Mutations in a nanobody designed against COMM domain-containing protein 9

The target is COMM domain-containing protein 9: MAALTAEHFVALQSLLKASSKDVVRQLCQESFSSSCLDSESLLDKTCSSLSVPQGEAAQLLQALHHFTRLVAFRDLSSAEAILALFPENFHQNLKNLLTKIIVEHISTWRAEAQANQISLPRLVDLDWRVDIKTSSDNISRMAVPTCLLQMKIQEDPSLCGEKPSISAVTMELSKETLDTMLDGLGRIRDQLSAVANK

The starting binder is a nanobody, numbered sequentially along its chain: EVQLVESGGGLVQAGGSLRLSCAASGFTGSIDQMTWYRQAPGKEREWVAAIDDDDDILYADSVKGRFTISRDNSKNTVYLQMNSLKPEDTAVYYCNVYVWDKDNPGNDYWGQGTQVTVSS

Computed backbone of the complex, before any changes:
């Protein structure tokens, strides 16, 4: 996972404008769990809770999301390991508070991340058609059936601050390639069914 | 008004012990952390130890195992028990209280400090 930058640590110090440590704790939890789908609501809440401009709140939330995800990814559960992440000029009382919050929540955050698979794109729609490709540019003519497959993939909305993006990937498949994919997908489906009997 | 009163400083020989105390009064916001810092002549102020309102404790590496931070049941008095003192521990020791209050600039409150001198 990408390391935290100096800009991230500067942004985190906006938390010093919070009226209570409970506000800081709530922002950590909400930023860990947030998606781009809900980020506008969280942004407005952050602006009012800290009395800061939207730009500053957005940078804070991005830094906080990255920070909480990084510590969960690396499973940094000891206070010593977490304190070592901060630069030497970081505000000491805030550093101590953030360290405590992480130690309190890291187990829950790891379980939530595993259950939700939030960092992975997901397939939301599938469409296809069969085309016939012909070539008339040489002495022989050839009609080749092909499958045009379109997948609509929803990207992870984290860090965007707007509605989740859906991208389309279009691919051309020969019958041989399609048969190979169906065989592989069939085996995956069977394995999932065996695991999901709980 | 907010008041932080440190006491317990003094002159002690190397290997000796001192107990500092800091009484805090007059706060209108939530006290999150009560903290000790120190500043040796010609050096920057450095963090020593912190205790929060849940009795969670952190120490700087330079004092770990030699110093013990604690507070009384009122949660408004913090102590620093300093054992196995070294001449390098010579400094003015400051009590700090941090309050999460966006309406007041300078959320840190500092005492005037108490001198600790460790002779060789």
């Amino acid at each position: 996972m990408a390391a935290l930058t100096a800009e991230h640590f500067v942004a985190l110090q906006s938390l010093l404008k919070a009226s209570s440590k409970d506000v800081v704790r709530q922002l950590c939890q909400e930023s860990f769990s947030s998606s781009c789908l809900d980020s506008e609501s969280l942004l407005d809440k952050t602006c009012s809770s800290l009395s800061v401009p939207q730009g500053e709140a957005a940078q804070l939330l991005q830094a906080l999301h990255h920070f909480t995800r990084l510590v969960a990814f690396r499973d940094l559960s000891s206070a010593e390991a977490i304190l070592a992440l901060f630069p030497e000029n970081f505000h000491q009382n805030l550093k101590n508070l953030l360290t405590k919050i992480i130690v309190e929540h890291i187990s829950t955050w790891r379980a939530e991340a595993q259950a939700n698979q939030i960092s992975l794109p997901r397939l939301v729609d599938l469409d296809w058609r069969v085309d016939i490709k012909t070539s008339s540019d040489n002495i022989s003519r050839m009609a080749v059936p092909t499958c045009l497959l379109q997948m609509k993939i929803q990207e992870d909305p984290s860090l965007c601050g707007e509605k989740p993006s859906i991208s389309a990937v279009t691919m051309e498949l020969s019958k041989e390639t399609l048969d190979t994919m169906l065989d592989g997908l069939g085996r995956i489906r069977d394995q999932l069914s065996a695991v999901a009997n709980k | 008004e907010v008041q932080l009163v440190e006491s317990g400083g003094g002159l002690v020989q190397a290997g000796g012990s001192l107990r500092l105390s800091c009484a805090a009064s007059g706060f209108t916001g939530s006290i999150d952390q009560m903290t000790w810092y120190r500043q040796a002549p010609g050096k920057e102020r450095e963090w020593v130890a912190a205790i929060d309102d849940d009795d969670d404790i952190l120490y700087a590496d330079s004092v770990k195992g030699r110093f013990t931070i604690s507070r009384d049941n009122s949660k408004n008095t913090v102590y620093l028990q300093m054992n196995s003192l070294k001449p390098e521990d010579t400094a003015v020791y400051y009590c700090n209280v941090y309050v999460w209050d966006k309406d007041n600039p300078g959320n840190d409150y500092w005492g005037q400090g108490t001198q600790v001198t460790v002779s060789s």

All structures and binding effects reported here come from prediction, not measurement.

The first trial changes binder aspartate 32 to leucine in CDR1, and the model expects diminished binding. Asp32 forms a salt bridge with target Lys21, whereas leucine only rests against that lysine. Nonpolar contact apparently does not repay the lost charge pair in this setting, and the starting design is kept.

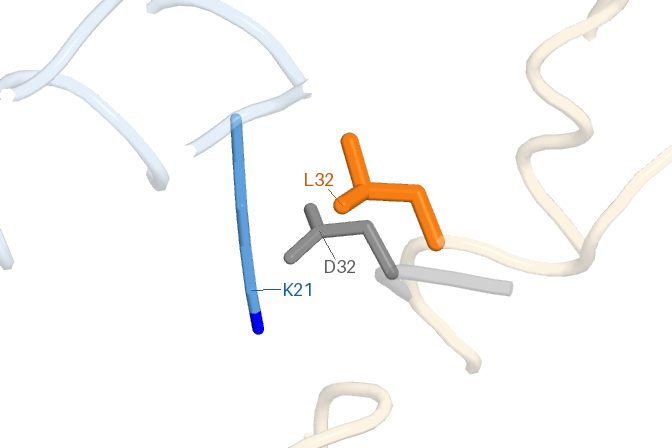
Aspartate 32 to leucine beside target Lys21, with the old side chain gray, the new one orange and the target blue. Each close-up shows one of several predicted models, with close polar atoms joined by dashes; the text goes by what most predictions agree on, which may be fewer bonds.

The second trial, asparagine 107 to threonine in CDR3, is predicted to be affinity-neutral. Neither side chain holds a steady contact with the target. Elsewhere, binder Thr35 and Asn96 gain hydrogen bonds to target Asn93 and binder Pro105 meets target Lys17, while binder Trp100 loses target Leu97. These shifts bring no evident net benefit, and the mutation is dropped.

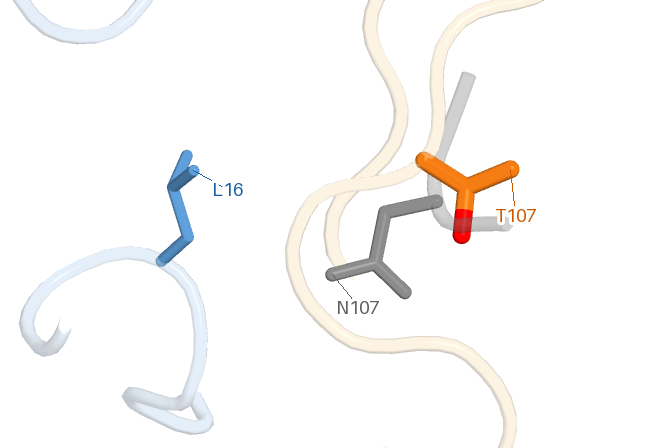
Asparagine 107 to threonine, with target Leu16.

The third trial combines aspartate 32 to glycine, aspartate 54 to isoleucine, asparagine 96 to tyrosine and tyrosine 98 to proline. The variant is predicted to bind far more weakly than the starting design. It cannot be placed reliably, so its contacts are unknown. It gives up salt bridges to target Lys21 and Lys100 and the ring lying against target His91 and Asn93, and proline may also distort CDR3.

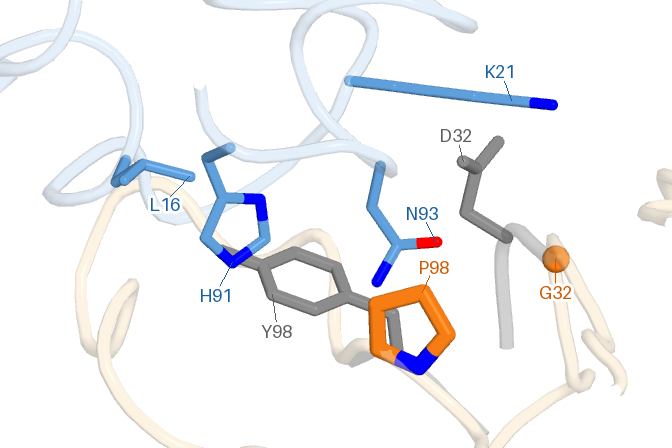
Tyrosine 98 to proline and aspartate 32 to glycine, overlaid on the earlier pose, with target Leu16, Lys21, His91 and Asn93.

The fourth trial changes threonine 35 to tyrosine, aspartate 53 to histidine, aspartate 54 to leucine and lysine 102 to leucine. Prediction places it far below the starting design, with no dependable binding geometry. The two CDR2 aspartates originally pair with target Lys21 and Lys100, while binder Thr35 grazes target Asn93 and binder Lys102 contacts target Ser19. Lost charge pairing is a plausible cause, although no mutation is isolated.

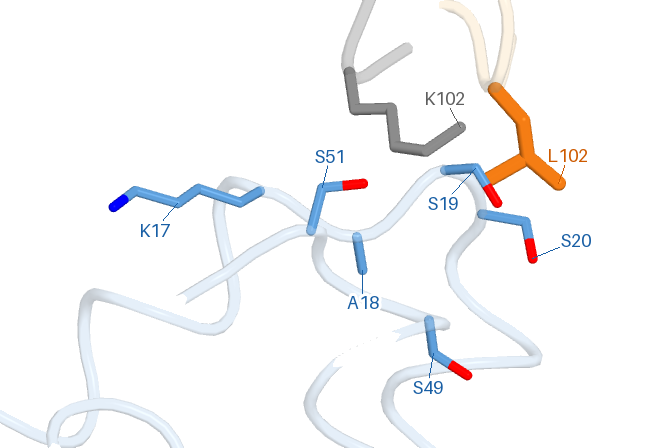
Lysine 102 to leucine, overlaid on the earlier pose, with target Lys17, Ala18, Ser19 and Ser20.

Given leucine 58 to isoleucine, tyrosine 98 to serine, tryptophan 100 to phenylalanine and aspartate 108 to leucine in the fifth trial, the model expects weaker binding than for the starting design. Phe100 keeps the tryptophan's partners, including target Leu16, Val24 and Leu97. However, Ile58 loses target Asn96, and Ser98 retains target Asn93 but not His91, which binder Leu108 now contacts. Removing the ring at position 98 may contribute to the decline.

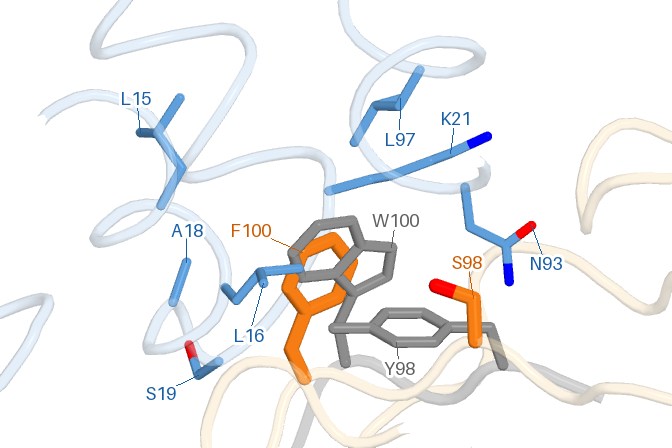
Tryptophan 100 to phenylalanine and tyrosine 98 to serine, with target residues including Leu16, Lys21, Asn93 and Leu97.

The sixth trial, tyrosine 98 to phenylalanine in CDR3, is predicted to be affinity-enhancing. The ring keeps target His91 and Asn93 and adds Leu16, suggesting that it suits this nonpolar neighbor better without its hydroxyl. Binder Gly106 also gains a backbone-to-backbone hydrogen bond with target Leu16. Binder Asn96 and Pro105 gain the same contacts as in the neutral second trial, so those are less likely to explain the improvement. This variant becomes the best design so far.

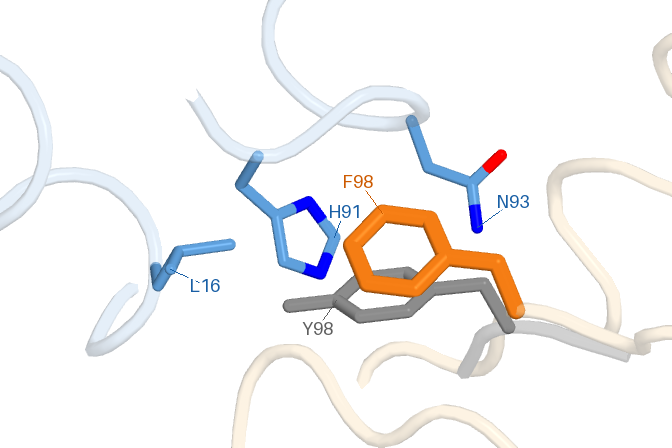
Tyrosine 98 to phenylalanine, with target Leu16, His91 and Asn93.

The seventh trial introduces aspartate 32 to valine, asparagine 96 to methionine, phenylalanine 98 to threonine and aspartate 101 to asparagine. Against the best design so far, modelled binding is far weaker, and the variant's placement is uncertain. The mutations remove a salt bridge to target Lys21, a hydrogen-bond partner of target Asn93 and the ring spanning target Leu16, His91 and Asn93. Threonine is probably too small to replace that ring.

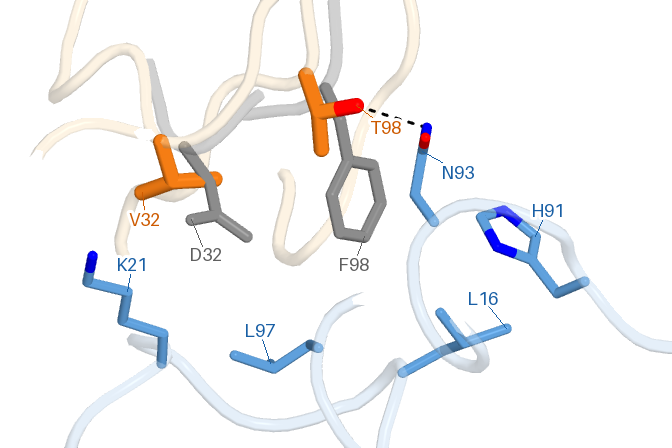
Phenylalanine 98 to threonine and aspartate 32 to valine, with target Leu16, Lys21, His91, Asn93 and Leu97.

The eighth trial combines glutamine 33 to glutamate, aspartate 54 to tryptophan, phenylalanine 98 to threonine and aspartate 108 to tyrosine. Computation ranks it far below the best design so far and yields no trustworthy complex. Beforehand, binder Gln33 hydrogen-bonds to target Asn93 and Asn96, Asp54 bridges target Lys21 and Lys100, and Asp108 bonds to target His91 and Asn93. Disturbing this polar network while removing the Phe98 ring may leave too little to anchor the binder.

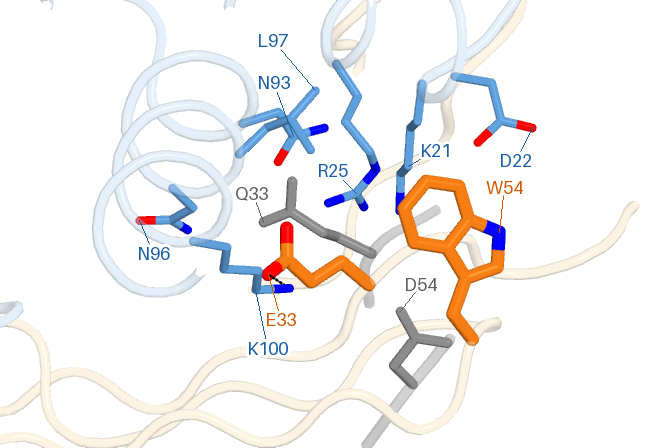
Glutamine 33 to glutamate and aspartate 54 to tryptophan, with target residues including Lys21, Asn93, Asn96 and Lys100.

With aspartate 32 to tyrosine, aspartate 53 to tyrosine, leucine 58 to tyrosine and aspartate 101 to glycine in the ninth trial, expected binding is greatly diminished. Tyr32 and Tyr53 lie against target Lys21 in place of the salt bridges, with Tyr32 also reaching target Leu97, and Tyr58 keeps the contact with target Asn96. Binder Gln33 and Asn96 lose their hydrogen bonds to target Asn93. Aromatic bulk seems a poor substitute for these polar interactions, and Phe98 remains the only retained change.

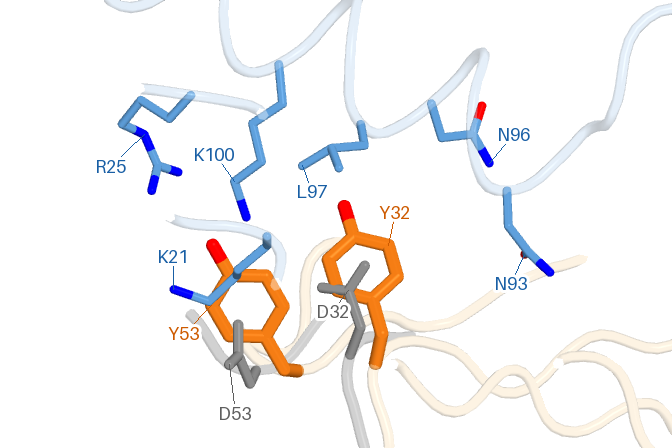
Aspartate 32 to tyrosine and aspartate 53 to tyrosine, with target residues including Lys21, Arg25, Leu97 and Lys100.

The tenth trial carries aspartate 32 to leucine, glutamine 33 to tyrosine, tryptophan 100 to methionine and aspartate 101 to serine, and its predicted classification is affinity-enhancing. Tyr33 lies along the target helix at Asn93, Asn96 and Leu97, exchanging the glutamine's hydrogen bonds for bonds to the backbone of target Asn96 and Leu97. Met100 covers less than tryptophan but retains target Ser20, Val24 and Leu97. Ser101 makes a backbone-to-backbone hydrogen bond with target Ser19, which aspartate only brushes. An unfavorable approach of binder Asp56 to target Glu104 disappears, as do binder Lys64's salt bridge with target Glu80 and binder Asp108's bond to target Asn93.

Leu32 again rests against target Lys21. Because it is unfavorable alone in the first trial, the other changes probably offset or alter its effect. All four mutations are carried forward.

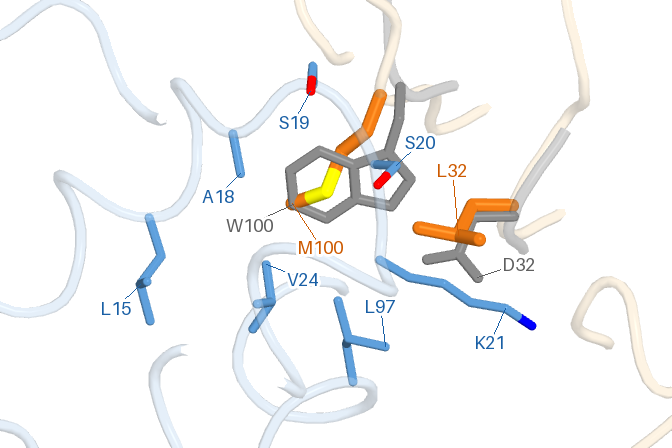
Tryptophan 100 to methionine and aspartate 32 to leucine, with target residues including Ser20, Lys21, Val24 and Leu97.

The eleventh trial changes threonine 35 to isoleucine, leucine 58 to isoleucine, serine 101 to isoleucine and asparagine 107 to alanine. The variant is predicted to bind far more weakly than the best design so far. Hydrogen bonds vanish from binder position 35 to target Asn93, from 101 to the target Ser19 backbone and from 107 to the target Leu16 backbone, and Ile58 loses target Asn96. Binder Asp108 regains its bond to target Asn93, but this apparently cannot compensate.

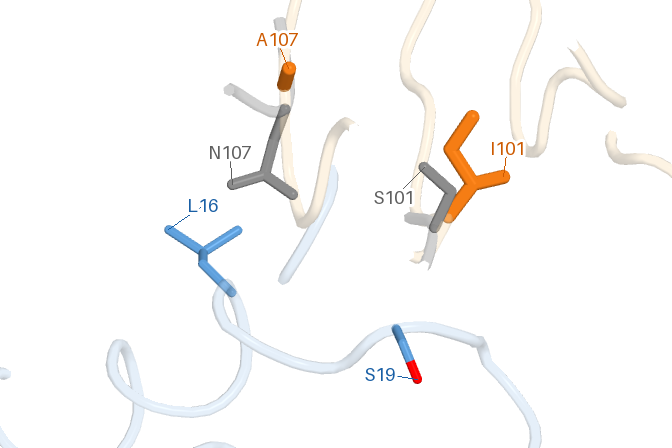
Serine 101 to isoleucine and asparagine 107 to alanine, with target Leu16 and Ser19.

In the twelfth trial, prediction places aspartate 103 to glutamate level with the best design so far. This CDR3 position has no lasting target contact with either residue, so a longer side chain of the same charge presumably has little to affect. The mutation is not kept.

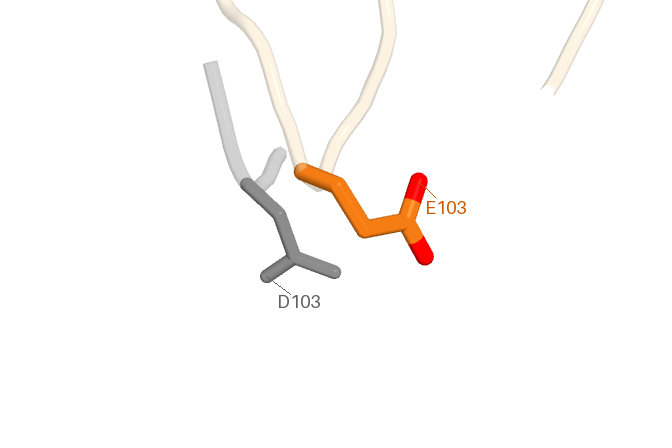
Aspartate 103 to glutamate, with no target residue near enough to be drawn.

Given glycine 29 to phenylalanine, aspartate 55 to glycine, leucine 58 to asparagine and proline 105 to aspartate in the thirteenth trial, the model expects improved binding. Positions 29, 55 and 105 make no consistent target contact before or after. Asn58 only skims target Leu83 and Asn96, where leucine sits against the latter, and the binder's own Asn96 loses its hydrogen bond to target Asn93. The contacts do not explain the gain. All four mutations enter the best design so far.

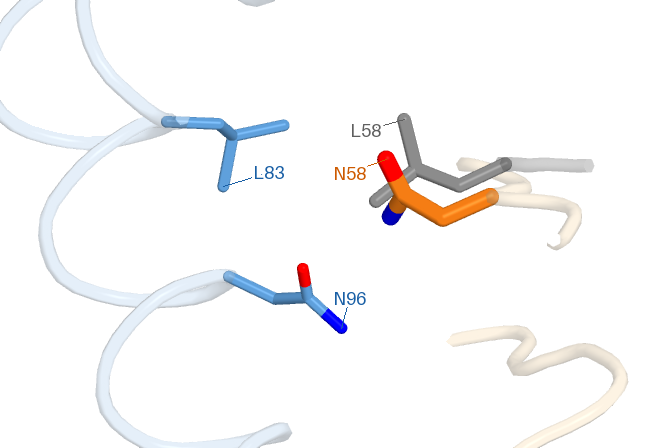
Leucine 58 to asparagine, with target Leu83 and Asn96.

The fourteenth trial, asparagine 58 to leucine in CDR2, is computed to be affinity-neutral. Leucine restores the contact with target Asn96 without evident benefit, so Asn58 stays. This reversal suggests that the preceding gain arises among positions 29, 55 and 105, perhaps through loop shape.

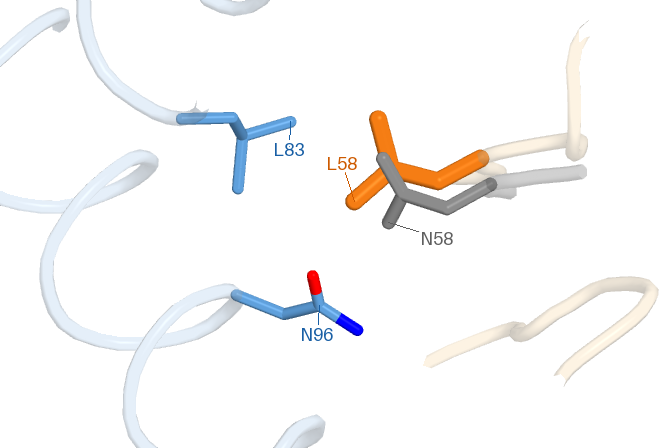
Asparagine 58 to leucine, with target Leu83 and Asn96.

The fifteenth trial changes aspartate 108 to glutamine in CDR3, and predicted binding is far weaker than for the best design so far. Aspartate hydrogen-bonds to target His91, which the longer, neutral glutamine scarcely contacts. Binder Tyr33 also loses its packing against target Asn96 and Leu97, as does binder Asn107 against target Leu16, although binder Met100 gains target Ser19. Asp108 may therefore help seat the wider interface, and it is retained.

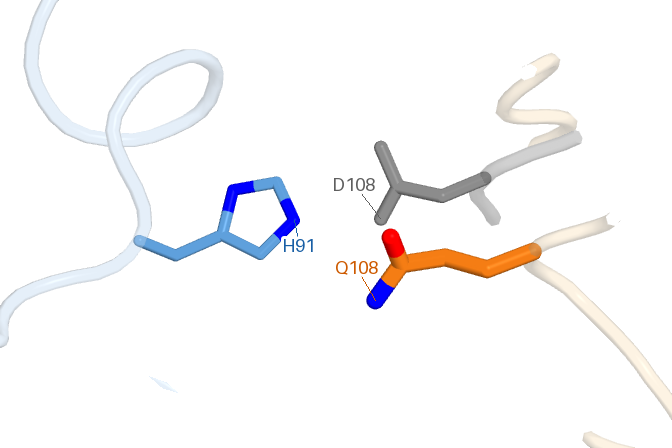
Aspartate 108 to glutamine, with target His91.

The sixteenth trial combines tyrosine 33 to histidine, aspartate 52 to glutamate, aspartate 56 to glutamate and phenylalanine 98 to arginine. Modelling puts it far below the best design so far and cannot position it with confidence. The glutamates keep their charge but may misalign the aspartates' salt bridges to target Lys100. Histidine may not reproduce Tyr33's fit along the target helix, and arginine would bring a charge beside nonpolar target Leu16. These effects cannot be separated.

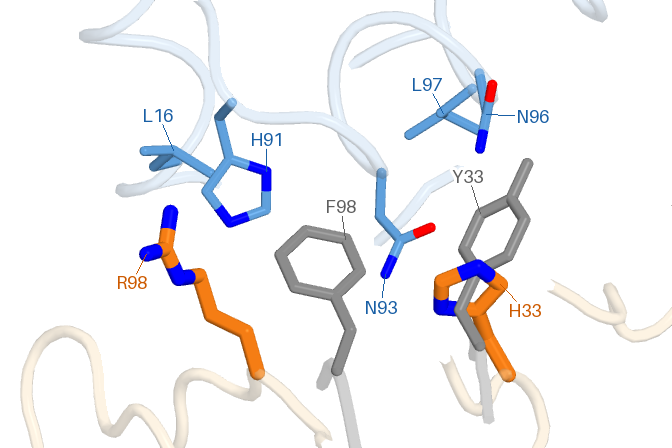
Tyrosine 33 to histidine and phenylalanine 98 to arginine, overlaid on the earlier pose, with target Leu16, His91, Asn93, Asn96 and Leu97.

Given leucine 32 to glutamine, aspartate 53 to threonine, asparagine 58 to lysine and asparagine 104 to leucine in the seventeenth trial, the model expects greatly diminished binding. No reliable arrangement of the complex emerges. Binder Leu32 and Asp53 both engage target Lys21 beforehand, while Asn58 and Asn104 make only marginal contacts. Removing an acid and adding a lysine plausibly worsens the match to the target's lysines, and none of the mutations is kept.

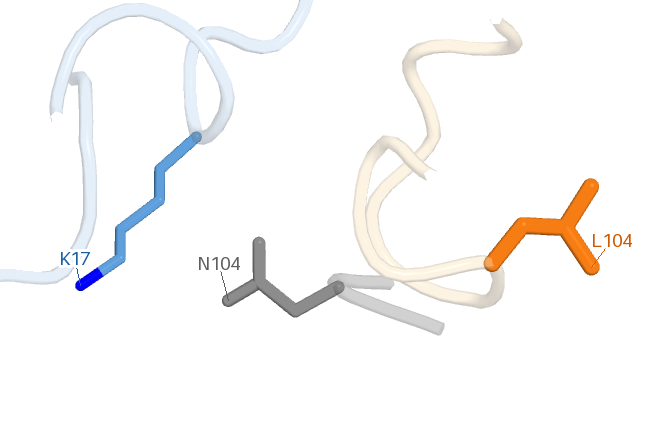
Asparagine 104 to leucine, overlaid on the earlier pose, with target Lys17.

The best design overall comes from the thirteenth trial and is predicted to bind far better than the starting design, with a confidently modelled interface. It carries Phe29, Leu32, Tyr33, Gly55, Asn58, Phe98, Met100, Ser101 and Asp105.

Its sequence is: EVQLVESGGGLVQAGGSLRLSCAASGFTFSILYMTWYRQAPGKEREWVAAIDDDGDINYADSVKGRFTISRDNSKNTVYLQMNSLKPEDTAVYYCNVFVMSKDNDGNDYWGQGTQVTVSS

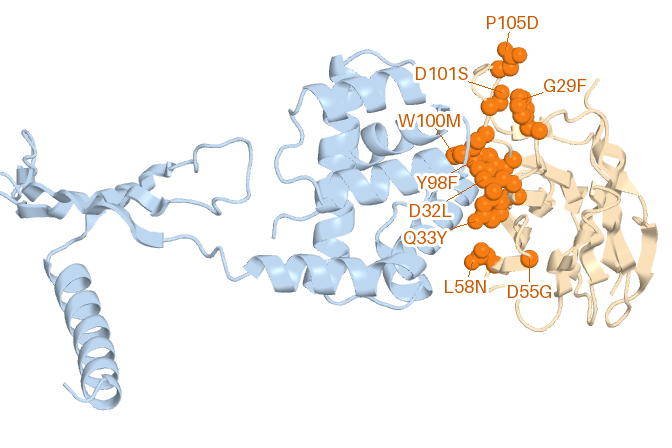
The whole final complex, with the target pale blue, the binder pale orange and side chains that differ from the start as orange spheres.

The predictions favor a binder that meets target Lys21 and Lys100 with acidic side chains, here Asp52, Asp53, Asp54 and Asp56 of CDR2. Single mutations give the clearest support to two CDR3 residues: phenylalanine at 98, against target Leu16, His91 and Asn93, and aspartate at 108, bonded to target His91. Tyr33 along the target helix, nonpolar Met100 against target Val24 and Leu97, Leu32 and Ser101 are favored only as a group. Small polar side chains at binder positions 35 and 107 supply hydrogen bonds to target Asn93 and the target Leu16 backbone, and framework Trp47 lies against target Gln92. Binder position 58 accepts leucine or asparagine, and 103 accepts either acid.

The predictions disfavor glutamine at 108 and, in the starting design, leucine alone at 32. On the less direct evidence of combined mutations, they also disfavor replacing the lysine-facing CDR2 aspartates, putting a small or charged residue at 98, and exchanging the hydrogen-bonding residues at 35, 101 and 107 for nonpolar ones.